The target, an XRE family transcriptional regulator from Alphaproteobacteria: MKLREQVGLNIRNLRNSRGLSQEQLALAADLDRSYISEIELAKNSASIDVLERIADALEVDPKELFNERG

The starting binder, a nanobody: QVQLVESGGGLVQAEGSLRLSCLVSGDLFSSARVGWYRQAPGKQREFVARIDSRGLIIYADSVRGRFTISKDNSKKTLYLQMGSLQPEDTAVYYCRLKSSEEYWGQGTQVTVSS

Predicted starting complex, target first:
Amino acid sequence: MKLREQVGLNIRNLRNSRGLSQEQLALAADLDRSYISEIELAKNSASIDVLERIADALEVDPKELFNERG
Amino acid sequence: QVQLVESGGGLVQAEGSLRLSCLVSGDLFSSARVGWYRQAPGKQREFVARIDSRGLIIYADSVRGRFTISKDNSKKTLYLQMGSLQPEDTAVYYCRLKSSEEYWGQGTQVTVSS
């Protein structure tokens, strides 16, 4: 699995475990919902700064976004 | 100056309940993200539950369904109702307020005996 796909899957799994919609995560991370969707589907890559904002919104250490199999 | 003071910790038997409180001084409480974190001996501090300024609540998976976070803006107090407690919930529990800055309380010990 490519890194972009692994990160997208981890974000989706962590978001679901927090009970958040894509819109709710986007609001918490100060991002567009469509951008969250593209990141989760591996249609776009996120910058380190964007990943930090997503990790903060999800209440996880940024390294968890890179964990194998979510 | 923002100060956070946790209370309500103690010793409780497994399957028991406990209610934590966090009293916050200053004017930031209602507009801030507030939450609970915990740290067991030899482990990293971990997230438990959070309320943001819009009222959106999230829980860690390990506590969802057993713990309930709430707040009272008029009393500037954050609460954590802990039910179905297990020994694995044993930790120091910390209150956190996040606005432009981050503030932590000193923590309150929760010990769950089997």
């Amino acid at each position: 699995m490519k890194l972009r796909e692994q990160v997208g899957l981890n974000i989706r799994n962590l978001r679901n475990s927090r009970g958040l919609s894509q819109e709710q995560l986007a609001l918490a991370a100060d991002l567009d919902r469509s951008y969250i969707s593209e990141i989760e589907l591996a249609k776009n890559s996120a910058s380190i700064d964007v990943l930090e904002r997503i990790a903060d919104a999800l209440e996880v250490d940024p390294k968890e976004l890179f964990n194998e199999r979510g | 100056q923002v100060q956070l003071v946790e209370s309500g910790g103690g010793l409780v038997q497994a399957e028991g309940s406990l209610r934590l409180s966090c009293l916050v001084s200053g004017d930031l409480f209602s507009s801030a993200r507030v939450g609970w974190y915990r740290q067991a001996p030899g482990k990293q501090r971990e997230f438990v539950a959070r309320i943001d300024s819009r009222g959106l609540i999230i829980y860690a998976d390990s506590v969802r369904g057993r713990f309930t976070i709430s707040k009272d803006n008029s009393k500037k107090t954050l609460y954590l109702q802990m039910g179905s407690l297990q020994p694995e919930d044993t930790a120091v529990y910390y209150c956190r307020l996040k606005s432009s800055e981050e503030y932590w309380g000193q923590g309150t010990q929760v010990t769950v005996s089997s």

The site was mostly helical, with the target's L20 and E59 in loops. With both chains numbered sequentially, the binder's Y37, F47, R50, I58 and R96 gathered around target E59. Binder R33 paired with target D56, L56 lay against target L20 and Q24, and R64 hydrogen-bonded to the backbone of target S17.

All structures and binding changes here were computed, not measured in a lab. Each step was compared with the reference, the best design up to that point.

## Step 1: Position 58

The binder's CDR2 was changed from I to Y at position 58, where isoleucine had packed against target R18, L20 and E59. The predicted consequence was greatly weakened binding. No reliable pose emerged, and the change was dropped. A long aromatic ring may have been too bulky for a space that suited a compact, branched side chain.

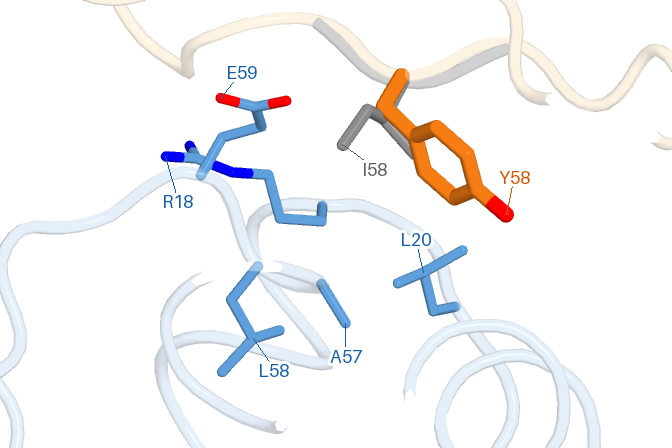
I to Y at position 58, overlaid on the earlier pose near target R18, L20 and E59, with the old side chain gray, the new one orange and target residues blue. These views use one predicted model apiece and draw its polar contacts as dashes; a bond that most other predictions lack is treated as absent in the text.

## Step 2: Position 56

Also in CDR2, L to E at position 56 replaced a leucine resting on target L20 and Q24. In the prediction, this mutant looked like a big step backward, and it was discarded. The model could not place it with confidence, plausibly because a charged carboxylate is a poor partner for the target's nonpolar L20.

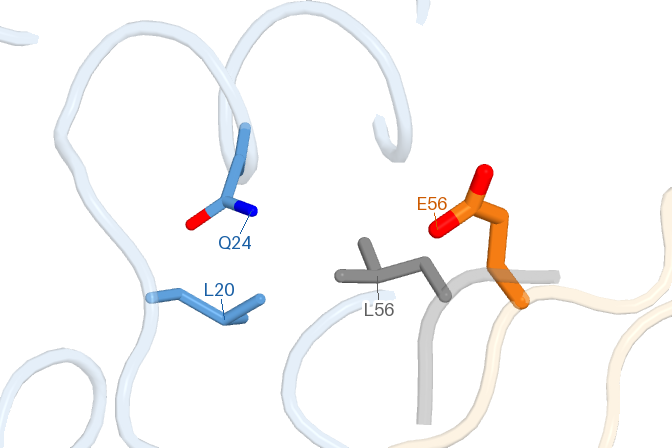
L to E at position 56, beside target L20 and Q24.

## Step 3: Position 56

Next came L to G at position 56, removing the side chain that touched target L20 and Q24. The glycine form was predicted to grip the target far less tightly and was set aside. Its pose was uncertain too. Together with the glutamate result, this suggested that the position needed nonpolar bulk.

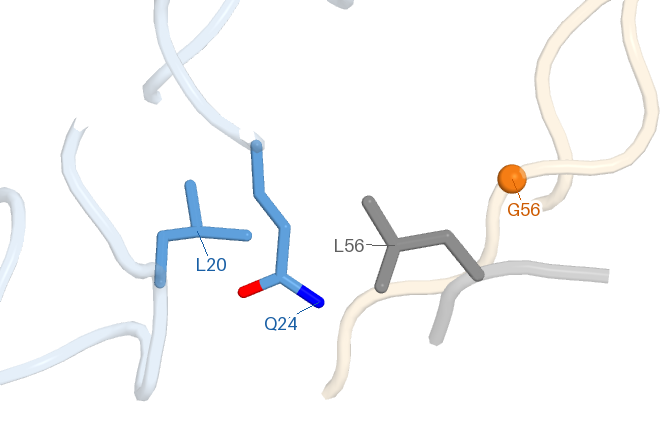
L to G at position 56, beside target L20 and Q24.

## Step 4: Position 33

In CDR1, R to H at position 33 replaced an arginine that formed a salt bridge with target D56. Introducing histidine was predicted to lower binding sharply, so arginine stayed. No dependable pose was found. Histidine is shorter and mostly uncharged at neutral pH, and probably could not sustain the ion pair.

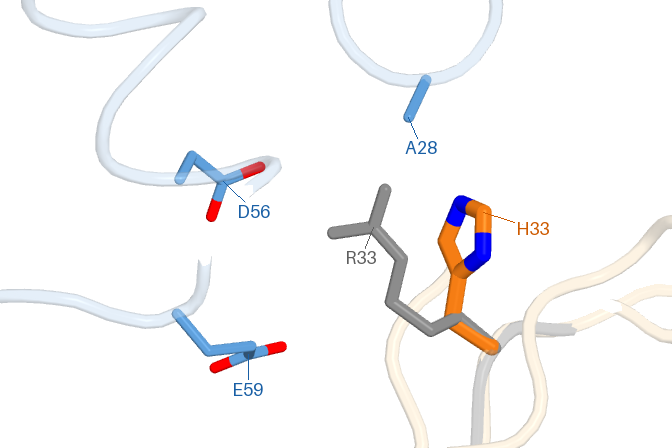
R to H at position 33, overlaid on the earlier pose near target A28, D56 and E59.

## Step 5: Positions 50, 54 and 59

Three CDR2 changes came together: R to K at position 50, R to N at position 54 and Y to G at position 59. R50 had formed a salt bridge with target E59 and hydrogen bonds to the backbone of target D56 and A57. R54 had only grazed target L27 and A28, and Y59 target R18.

Introducing the three lowered the binder's predicted affinity, and none was kept. With no trustworthy pose and no change isolated, the cause remained open.

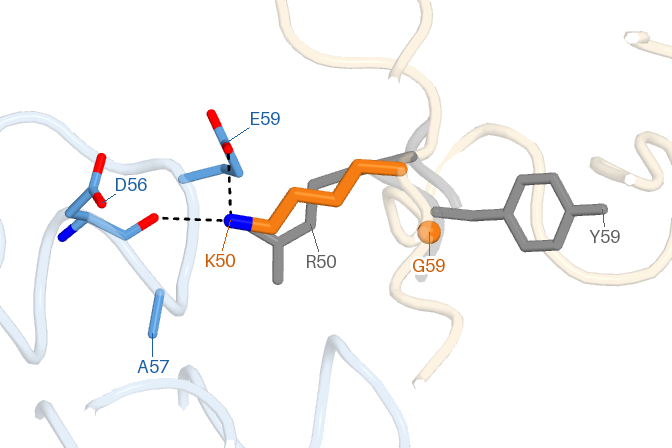
R to K at position 50 and Y to G at position 59, with target D56, A57 and E59.

## Step 6: Position 54

R to V at position 54 exchanged the arginine that skimmed target L27 and A28 for a small hydrophobic residue. Given this change, the variant was expected to roughly equal the reference, which stayed in place. Valine only brushed L27, suggesting that the arginine's charge had contributed little.

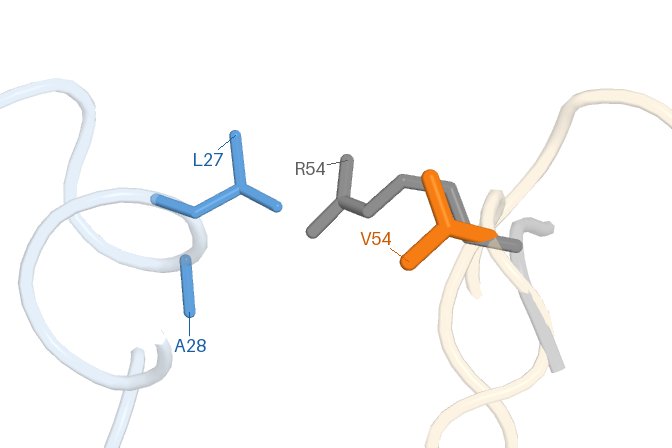
R to V at position 54, near target L27 and A28.

## Step 7: Position 54

The same arginine, in faint contact with target L27 and A28, was changed again: R to H at position 54. The predicted consequence was strengthened binding, and this design became the reference. Histidine packed against L27. Its flat ring probably offered that leucine a better surface than flexible arginine or short valine had.

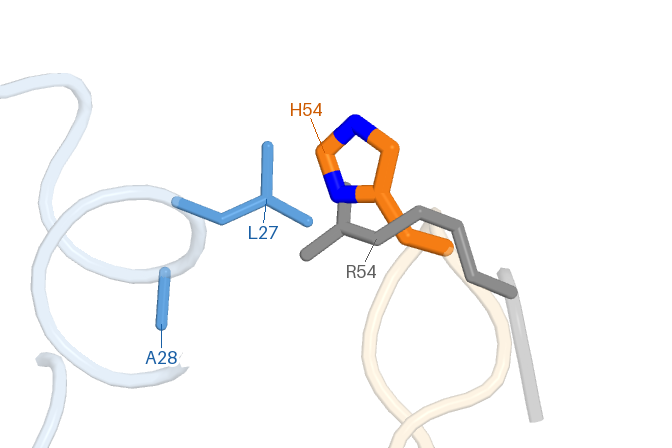
R to H at position 54, near target L27 and A28.

## Step 8: Position 56

L to I at position 56 moved the branch point of the side chain lying on target L20 and Q24. Computationally, this mutant looked like a wash and was not adopted. Isoleucine kept Q24 and traded L20 for L27. Elsewhere, binder R33 and R50 lost hydrogen bonds to the backbone of target A28 and D56, respectively, which may have offset any benefit.

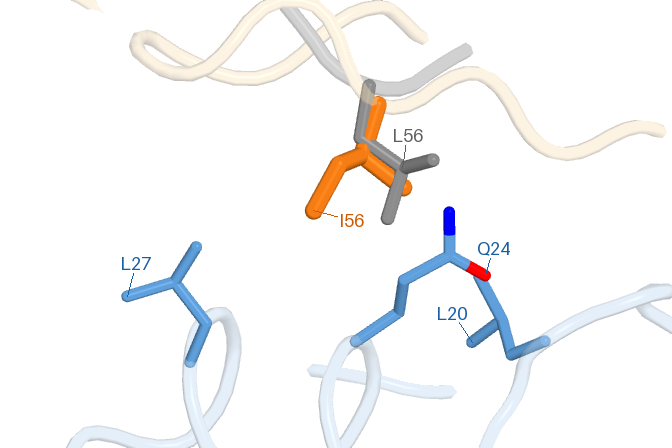
L to I at position 56, with target L20, Q24 and L27.

## Step 9: Position 98

In CDR3, K to N at position 98 replaced a lysine with no persistent target contact. The asparagine form was predicted to grip less tightly, so lysine remained. Asparagine made no lasting contact either, leaving the contacts no help in explaining the loss. Attraction between lysine and the site's acidic residues was one possibility.

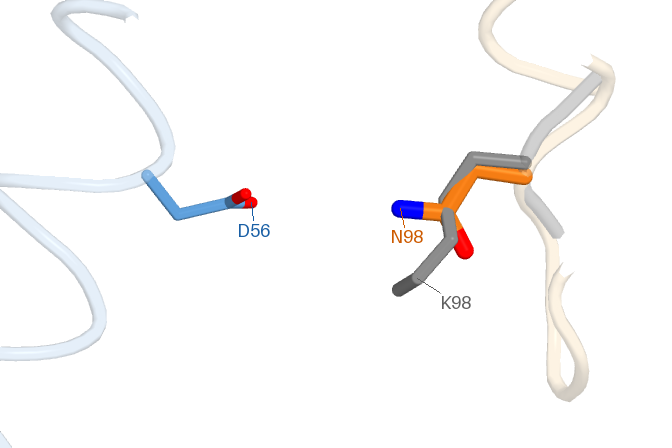
K to N at position 98, shown with target D56.

## Step 10: Position 58

I to R at position 58 replaced the isoleucine that, in this reference, packed on target R18 and L20. Introducing arginine was predicted to lower binding drastically, and it was rejected. The variant had no convincing pose. Like tyrosine, arginine was probably too large, and its charge may also have repelled target R18.

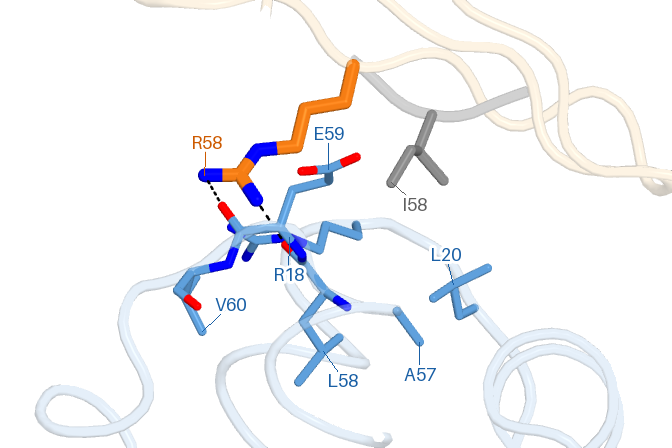
I to R at position 58, among target R18, L20, L58 and E59.

## Step 11: Positions 33, 52 and 59

This step combined R to I at position 33, D to E at position 52 and Y to R at position 59. R33 had held its salt bridge to target D56 and a hydrogen bond to the backbone of target A28. In CDR2, D52 had lightly touched target A28, and Y59 target R18.

Introducing the set cut predicted affinity steeply, and it went no further. The pose was unresolved. Losing R33 was a plausible cause given step 4, but the other changes could have contributed.

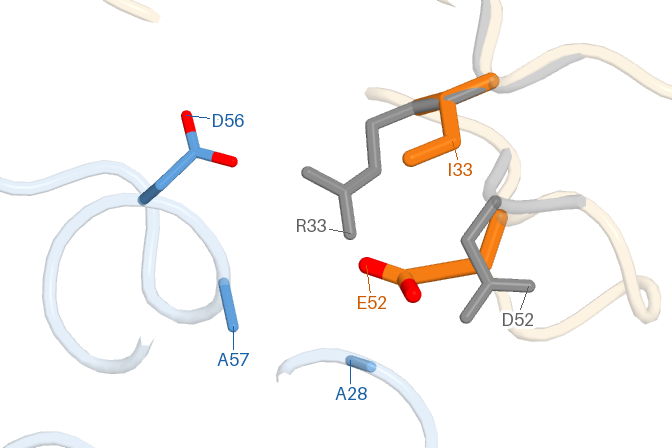
R to I at position 33 and D to E at position 52, overlaid on the earlier pose near target A28, D56 and A57.

## Step 12: Position 33

R to H at position 33 was tried again, now alongside H54, replacing the arginine that engaged target D56 and A28. This variant was expected to fall far short of the reference and was dropped. Again it had no reliable pose, reinforcing the inference that this position needed arginine's reach and charge.

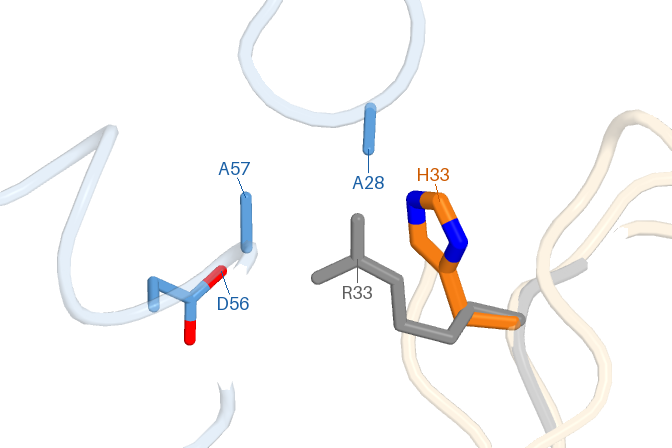
R to H at position 33, overlaid on the earlier pose near target A28, D56 and A57.

## Step 13: Positions 31, 50 and 56

The changes were S to T at position 31, R to S at position 50 and L to I at position 56. S31, in CDR1, had made no regular contact. R50 had engaged target D56, A57 and E59, and L56 had lain on target L20 and Q24. The predicted consequence was stronger binding, and all three entered the reference.

T31 stayed out of steady contact, S50 packed on target E59, and I56 met target Q24 and L27. Binder R33 gave up target A28 but gained a salt bridge to E59, plus packing and a backbone hydrogen bond with D56. Binder Y37 lost its packing on E59. The small serine may have made room for R33 to take over R50's role, though no single change could be credited.

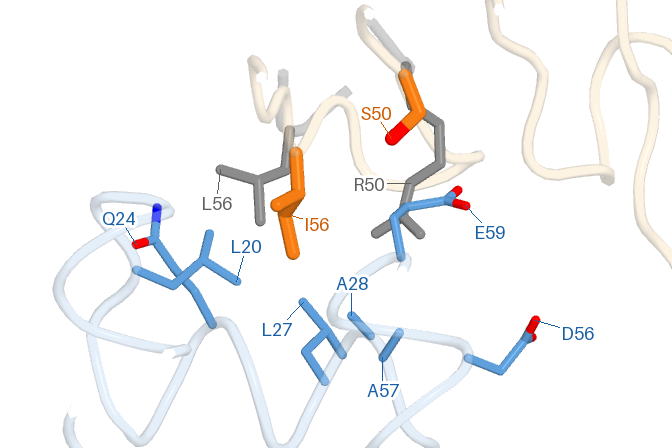
R to S at position 50 and L to I at position 56, with target L20, Q24, L27, D56 and E59.

## Step 14: Position 56

I to L at position 56 restored the original residue in place of the isoleucine touching target Q24 and L27. In the model, this looked like a major step backward, so isoleucine stayed. Leucine returned to L20 and Q24, and binder I58 lost its packing on target L58. Isoleucine had been neutral in step 8, so its value apparently depended on S50, T31 or both.

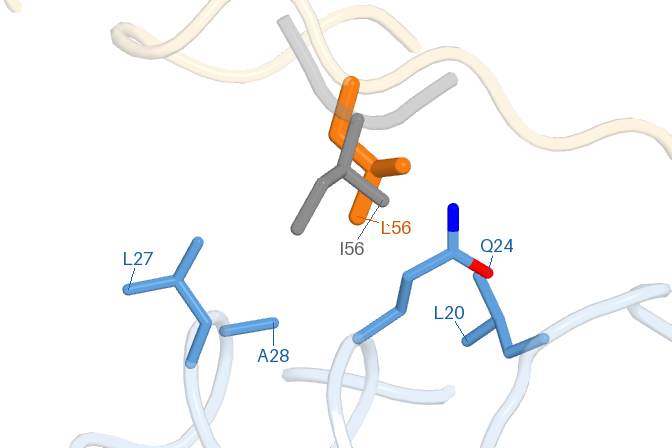
I to L at position 56, with target L20, Q24 and L27.

## Step 15: Position 102

In CDR3, E to K at position 102 reversed the charge of a residue with no sustained target contact. The lysine form was predicted to grip more tightly and became the reference. Lysine formed no steady contact either, so direct contacts did not explain the gain. A more positive loop may have suited the target's acidic D56 and E59.

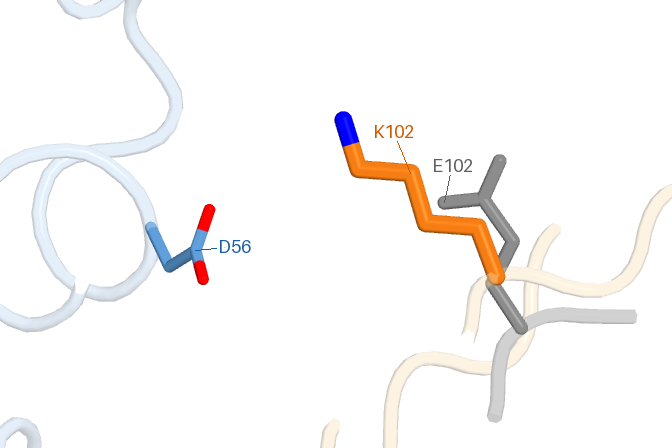
E to K at position 102, shown with target D56.

## Step 16: Position 58

I to Y at position 58 was revisited, with isoleucine now packed against target R18, L20, L58 and E59. Introducing tyrosine was predicted to lower binding severely, and the reference was retained. No credible pose appeared, suggesting that the space still could not hold a ring.

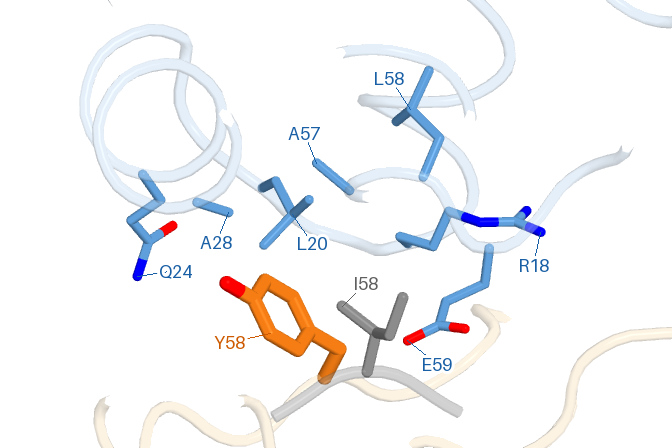
I to Y at position 58, among target R18, L20, L58 and E59.

## The resulting design

The best design overall came from step 15: QVQLVESGGGLVQAEGSLRLSCLVSGDLFSTARVGWYRQAPGKQREFVASIDSHGIIIYADSVRGRFTISKDNSKKTLYLQMGSLQPEDTAVYYCRLKSSEKYWGQGTQVTVSS

It carried T31, S50, H54, I56 and K102. Its interface was modelled with confidence, and its predicted binding far exceeded that of the start.

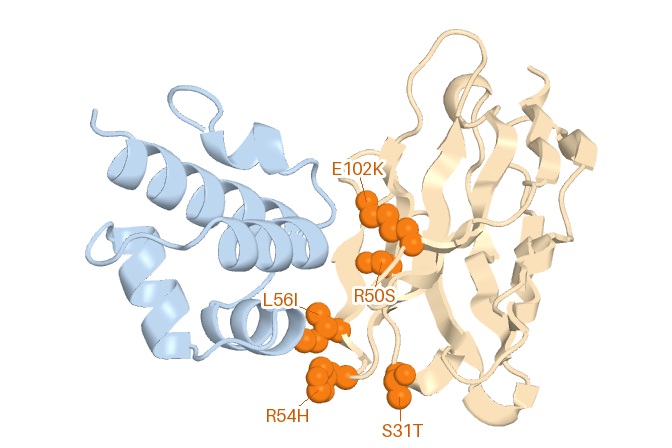
The whole final complex, with the target pale blue, the binder pale orange and side chains that differ from the start as orange spheres.

## What this target wants

The predictions favored positive and hydrogen-bonding side chains around the target's acidic pair. In the final model, binder R33 and R96 formed salt bridges with target E59, while Y37 and S50 hydrogen-bonded to it. Binder K98 paired with target D56. The framework's F47 and R64 also contacted the target, though they, like Y37 and R96, were never varied.

Across target R18, L20, Q24, L27 and L58, the predictions favored close packing: a compact isoleucine at binder position 58, a histidine ring at 54, and a branched hydrophobic residue at 56, specifically isoleucine once S50 and T31 were present. They also preferred lysine at 102, without direct contact. They argued against replacing R33, putting large residues at 58, using glycine or glutamate at 56, and trading K98 for asparagine.